# Reshaping a nanobody against a BlaI/MecI/CopY family regulator

The starting design is a nanobody modelled against a BlaI/MecI/CopY family transcriptional regulator, which it meets with all three CDR loops.

Target sequence: MADHRRPRRRGQGELEVQVLSALREAEGPATAGWVQERLGGDLAYTTVITILTRLLAKGVVTRERAGRSFAWTPVSDQAGLAAHKMRRLLDGESDREAVLASFVTSLAPDDERLLRELLEQAKDEGDD

Starting nanobody: EVQLVESGGGLVQPGRSLTLSCAASGSGFRRARMGWYRQAPGKQRELVAAIILRVTTYADSVKGRFTISRDNAKNSIYLQMNSLRPEDTALYYCARERGGYFVWGYWGQGTQVTVSS

Residues are numbered sequentially, not by an antibody scheme. CDR1 and CDR2 rest on the target helix bearing Leu118, Gln121 and Ala122. CDR3 spreads over target Val17, Arg24, Val75 and the helix around His84.

All structures and effects here come from computation, with none measured experimentally. Each mutant is made from, and compared with, the working design, meaning the best one so far.

## CDR3 and the helix beneath CDR2

The first mutant is R98E/G99P/Y101S. Binder Arg98 sits near the like-charged target Lys58, Gly99 has no stable contact, and Tyr101 lies against target Val17 while its backbone hydrogen bonds to Arg24. Predicted binding is essentially unchanged. Glu98 and Pro99 find no partner, and Ser101 only grazes Arg24. The nanobody shifts, gaining framework contacts but losing Arg30's hydrogen bond to target Gln121, so gains and losses may cancel.

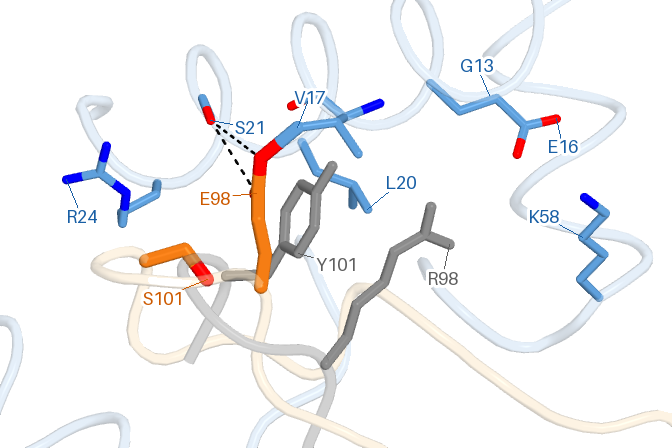
Y101S and R98E near target Val17, Arg24 and Lys58, with old side chains in gray, new ones in orange and target residues in blue. Here and below, any dashes link polar atoms that lie close in one sampled model; the description keeps to bonds found in a majority of the models.

R33H/L53W/Y101F alters Tyr101 again, along with Arg33, which brushes target Asp77, and Leu53, which nestles against target Leu118, Gln121 and Ala122. The combination is predicted to weaken binding. No reliable pose emerges, though tryptophan may be too bulky for the leucine's place.

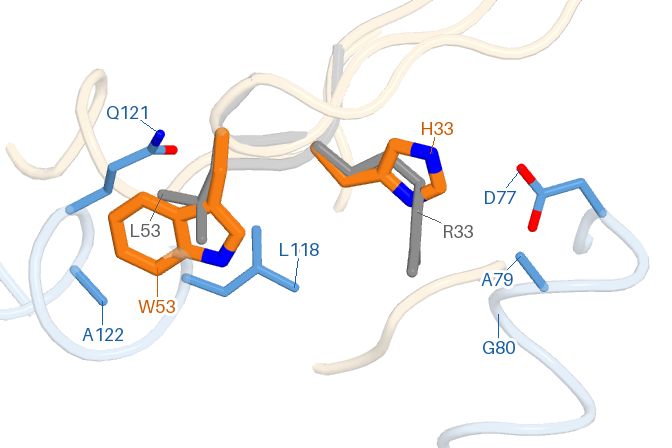
L53W and R33H overlaid on the earlier pose, with target Asp77, Leu118, Gln121 and Ala122.

L53D/F102M replaces the same leucine and Phe102, whose ring lies on target Ala83, His84 and Arg87. Modelled binding weakens greatly, and the nanobody cannot be placed with confidence. A charge on the leucine's largely nonpolar patch is plausibly costly, as is losing the ring, but the two effects cannot be separated.

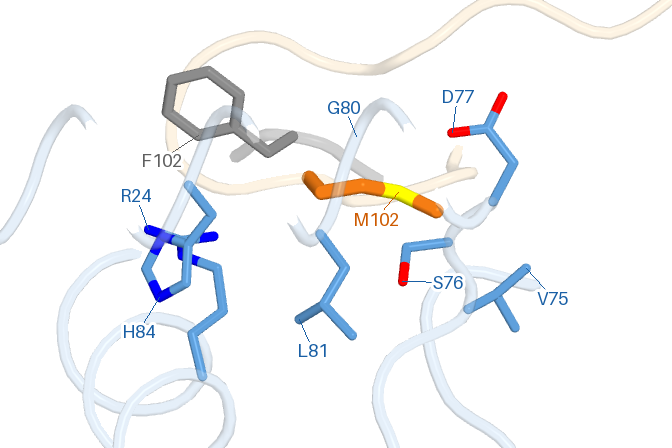
F102M overlaid on the earlier pose, near target Arg24, Gly80 and His84.

F29R/L53N pairs another change at Leu53 with one at Phe29, which has no lasting target contact. This is predicted to weaken binding, again leaving the pose uncertain. All three Leu53 replacements fit a preference for a medium-sized hydrophobic side chain, although none is tested alone.

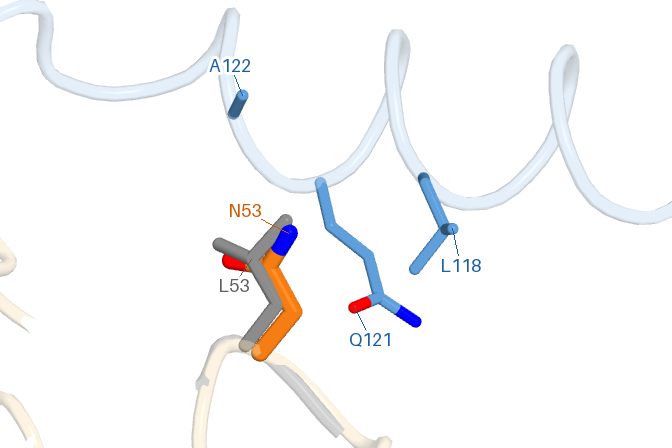
L53N overlaid on the earlier pose, beside target Leu118, Gln121 and Ala122.

R54T removes an arginine that forms a salt bridge with target Glu117 and both packs against and hydrogen bonds to Gln121. Computed binding stays about level. Thr54 still leans on Gln121, while binder Arg30 loses its bond there. The salt bridge appears dispensable, perhaps because water competes for it.

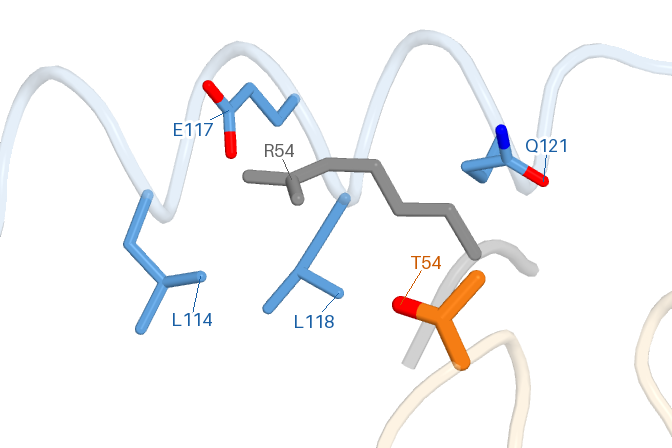
R54T beside target Leu114, Glu117, Leu118 and Gln121.

## The base of CDR3 and the contact with target Gln121

V103R/W104Y changes Val103, which touches target Val60 and Val75, and Trp104, which covers target Val75 and Ser76 and pairs with the Val75 backbone. The mutant is expected to bind more weakly and has no dependable pose. Arginine probably suits the two target valines poorly, though the smaller ring at 104 may contribute.

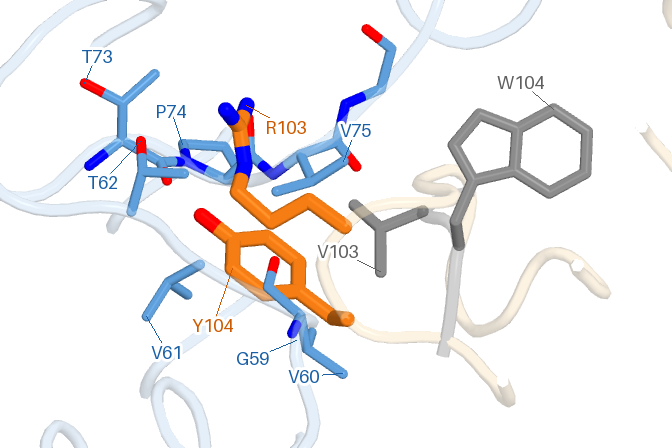
W104Y and V103R overlaid on the earlier pose, near target Val60, Val75 and Ser76.

R54T/G105A again gives up the bridge to target Glu117 and adds a methyl group at Gly105, which skims target Lys58 and Val60. The pair is predicted to strengthen binding and becomes the working design. Thr54 hydrogen bonds to target Gln121, Ala105 lightly meets target Val17 and Leu20, and framework Tyr37 reaches target Val75. Since R54T alone is neutral, Ala105 seems to make the difference, by itself or with Thr54, possibly by stiffening the loop.

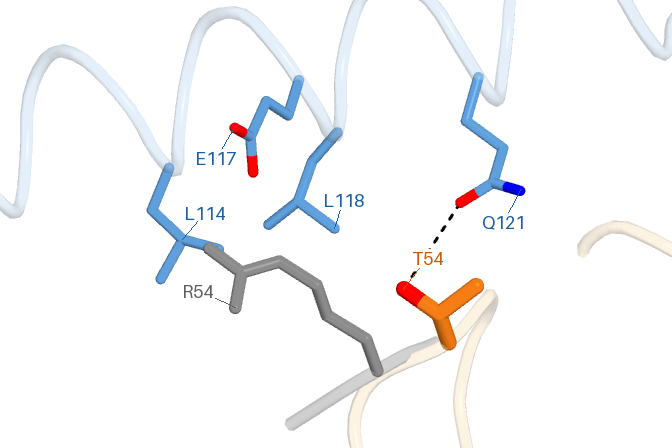
R54T with target Glu117, Leu118 and Gln121.

## CDR3 along target Val17, Arg24 and His84

Next comes I52V/R98E/Y101K. Binder Ile52 has no steady partner, Arg98 now rests on target Val17, and Tyr101 on Val17 and Ser21. Predicted binding strengthens, and all three mutations are carried forward. Glu98 keeps the Val17 contact, Lys101 brushes target Ser21 and Arg24, and binder Arg30 regains its bond to target Gln121. These contacts do not single out a responsible mutation.

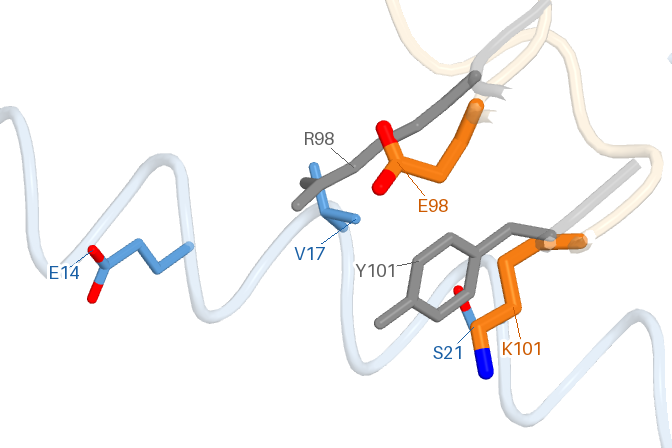
Y101K and R98E near target Glu14, Val17 and Ser21.

In R33Y/G100Q/F102E, the outgoing Arg33 now forms a salt bridge with target Asp77, and Gly100 grazes target Arg87. Phe102 sits among target Arg24, Ala83, His84 and Arg87, its backbone bonded to Arg24. A large weakening is predicted, with no trustworthy pose. Losing both the salt bridge and the ring's packing is a likely cause.

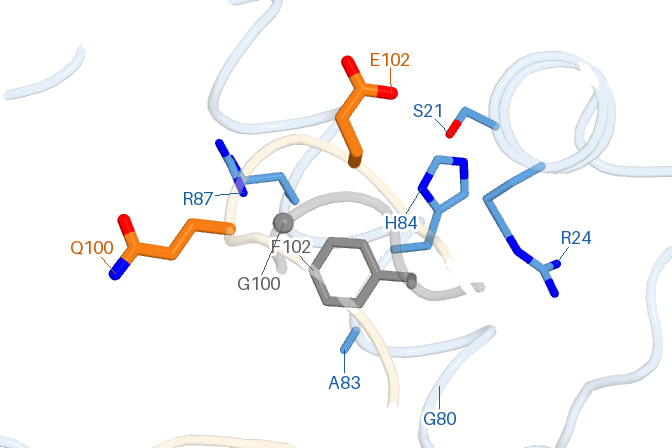
F102E and G100Q overlaid on the earlier pose, among target Arg24, Ala83, His84 and Arg87.

G99L replaces a glycine that makes no sustained target contact. It is predicted to strengthen binding and joins the working design. Leu99 has no steady contact either, but binder Ala105 and Tyr106 now settle against target Val17. The benefit therefore looks indirect: a residue less flexible than glycine may hold CDR3 in a useful shape.

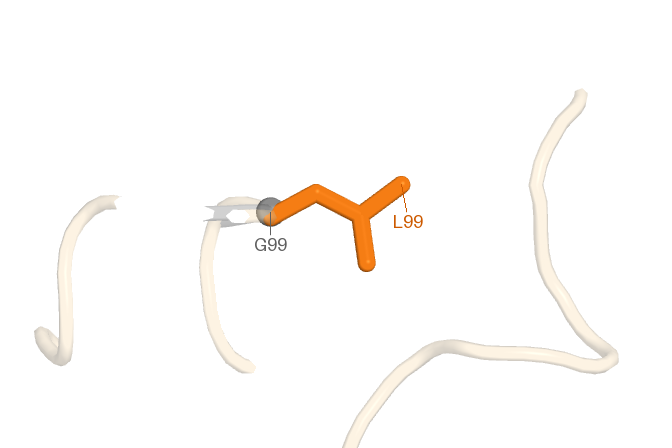
G99L, with no target residue close enough to be drawn.

G28N/E98I/F102W changes Gly28, just within reach of target Asp127, Glu98 on target Val17, and Phe102 in its site beside target His84. Binding weakens in the prediction. Asn28 has no partner, Ile98 retains Val17, and Trp102 trades packing on target Arg24 for Gly80. Two hydrogen bonds to target Gln121 disappear, so the larger ring may disturb the fit, though its share is unclear.

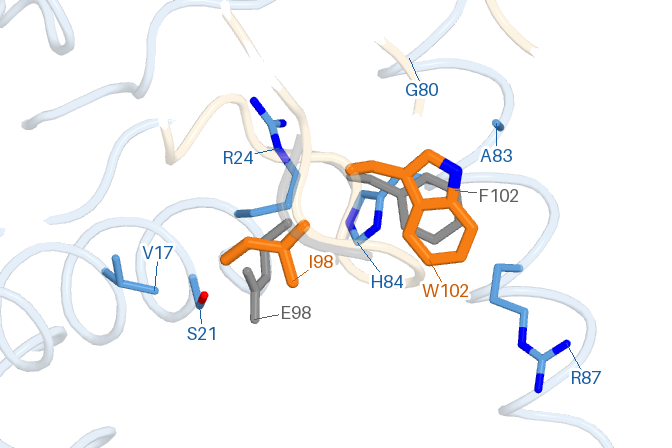
F102W and E98I with target Val17, Arg24, Gly80 and His84.

R31M/K101Q/F102N replaces Phe102 along with Arg31, bonded to the backbone of target Ala122, and Lys101, resting on target Ser21. The prediction shows little difference in binding, and the working design stays. Met31 lies against Ala122, while Gln101 makes only glancing contacts. Asn102 still touches target Ala83 and His84 and hydrogen bonds to Arg87, as does the backbone of binder Gly100. These polar bonds may compensate for the ring.

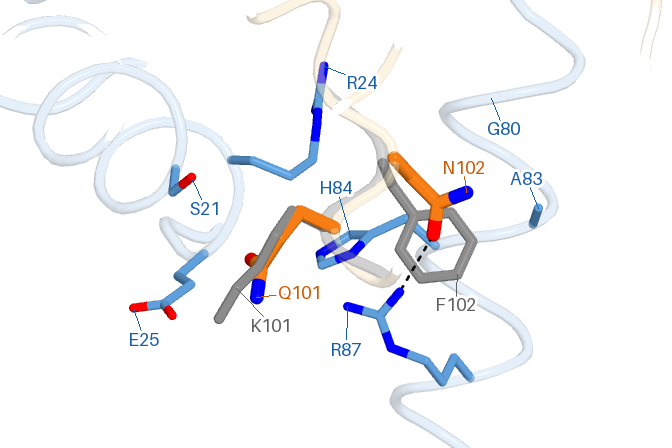
F102N and K101Q near target Ser21, Arg24, His84 and Arg87.

F102V changes only the ring lying between target Arg24, Ala83, His84 and Arg87. It is predicted to weaken binding sharply, and no convincing pose remains. Short, branched valine presumably offers neither phenylalanine's reach nor asparagine's hydrogen bonding, so hydrophobicity alone seems insufficient here.

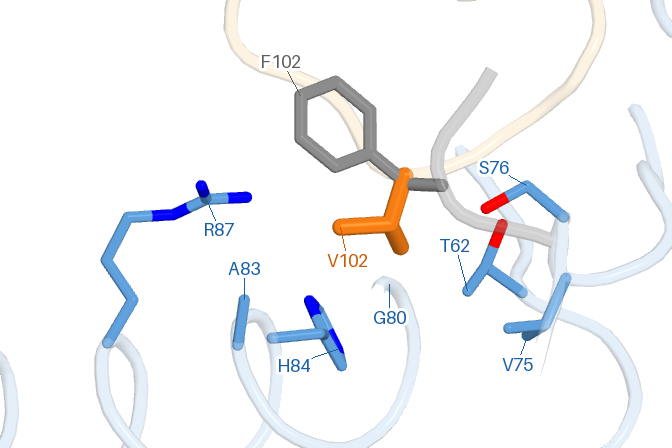
F102V with target Gly80, Ala83, His84 and Arg87.

## CDR1 at the target's tail and the flanks of CDR3

R30W/K101W removes Lys101 from target Ser21, and Arg30 from its hydrogen bond to the target's Gln121 backbone and salt bridge with Asp127. Modelled binding becomes much weaker. Trp101 keeps Ser21 and Trp30 lies on target Ala122, Glu125 and Gly126, but binder Arg31 and Leu53 lose their hold on Ala122. Added bulk apparently cannot replace the arginine's polar contacts.

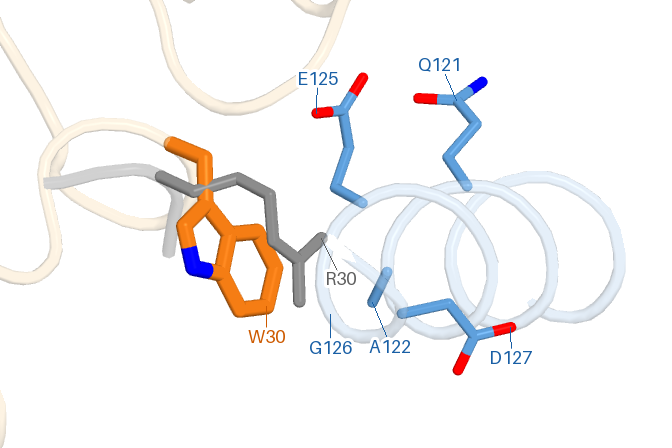
R30W beside target Gln121, Ala122, Glu125 and Asp127.

L99P/K101G/V103A alters Leu99, which lacks a direct partner, Lys101 on target Ser21, and Val103, now against target Leu20, Arg24 and Pro74. Together they are predicted to weaken binding severely. Pro99 makes no stable contact, Gly101 skims target Arg87, and Ala103 keeps only Arg24. The pose moves and binder Phe102 loses part of its packing, suggesting that these neighbours help seat it.

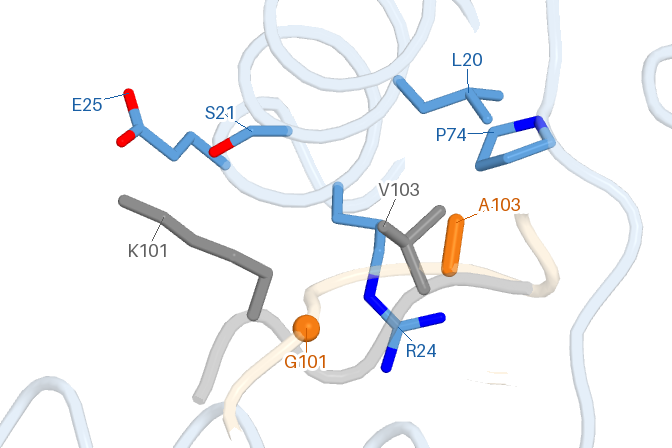
V103A and K101G near target Leu20, Ser21, Arg24 and Pro74.

T54R/E98R/A105G restores three starting residues, replacing Thr54 on target Gln121 and both Glu98 and Ala105 on target Val17. Computed binding weakens substantially. In a shifted pose, Arg54 and Arg98 form salt bridges with target Glu117 and Glu64, but Gly105 has no steady contact, and framework Tyr37 and Arg45 lose theirs. The extra salt bridges seem to be worth less than the earlier fit.

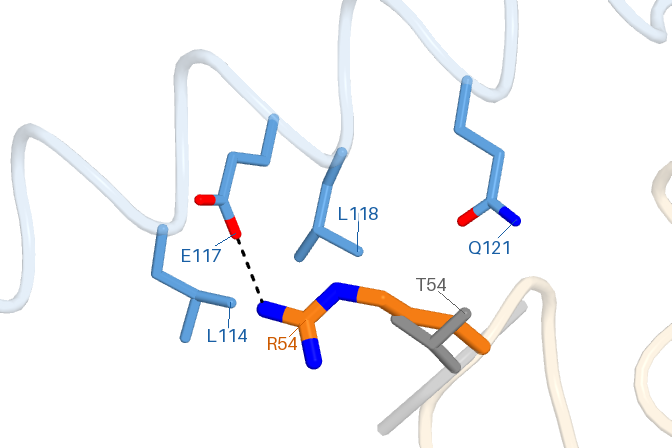
T54R beside target Glu117, Leu118 and Gln121.

G28A/W104Q changes Gly28, near target Asp127, and Trp104, which now presses on and hydrogen bonds to target Asp77. The predicted result is far weaker binding. Neither new residue holds a contact, and the nanobody shifts, loosening CDR1 and CDR2 from their helix. The tryptophan is the likelier cause given its contacts, although Gly28 may matter for loop shape.

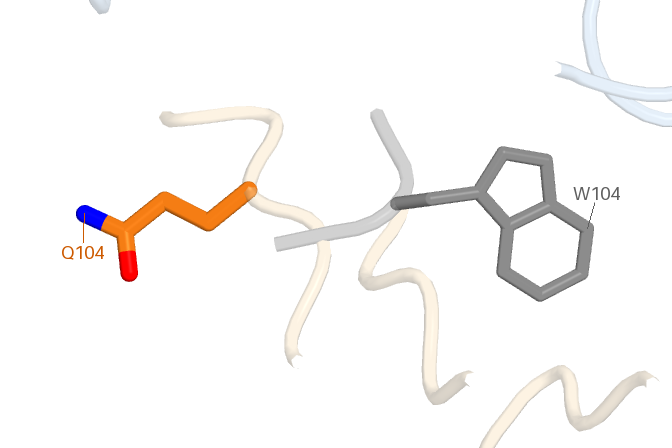
W104Q with the old binder overlaid on the new pose and no target residue close enough to be drawn.

## The interface as a whole

The best design carries I52V/R54T/R98E/G99L/Y101K/G105A and is predicted to bind far more strongly than the starting nanobody, in a confidently modelled pose.

Final nanobody: EVQLVESGGGLVQPGRSLTLSCAASGSGFRRARMGWYRQAPGKQRELVAAIVLTVTTYADSVKGRFTISRDNAKNSIYLQMNSLRPEDTALYYCAREELGKFVWAYWGQGTQVTVSS

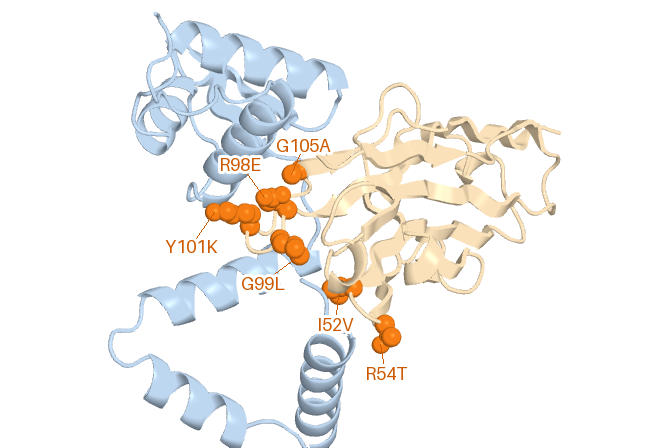
The final complex, with the target in pale blue, the binder in pale orange and side chains that differ from the start as orange spheres.

On the target's C-terminal helix and tail, the predictions favor arginine at binder position 30 for its polar bonds, a medium hydrophobic side chain such as Leu53, and a hydrogen-bonding partner for target Gln121, such as Thr54. In CDR3 they favor Phe102 between target Arg24 and His84, nonpolar Val103, and Trp104 at target Asp77, which binder Arg33 also engages. Most of these preferences are inferred from combined mutations. The evidence is most direct at 102, where valine is very costly, although asparagine is tolerated in one combination.

Around these contacts, the predictions favor Leu99 and Ala105 over glycine, probably to steady CDR3 against target Val17. They argue against bulky or polar replacements at 53, tryptophans at 30 and 101 together, stripping side chains from the middle of CDR3, and gaining salt bridges at the expense of the overall fit.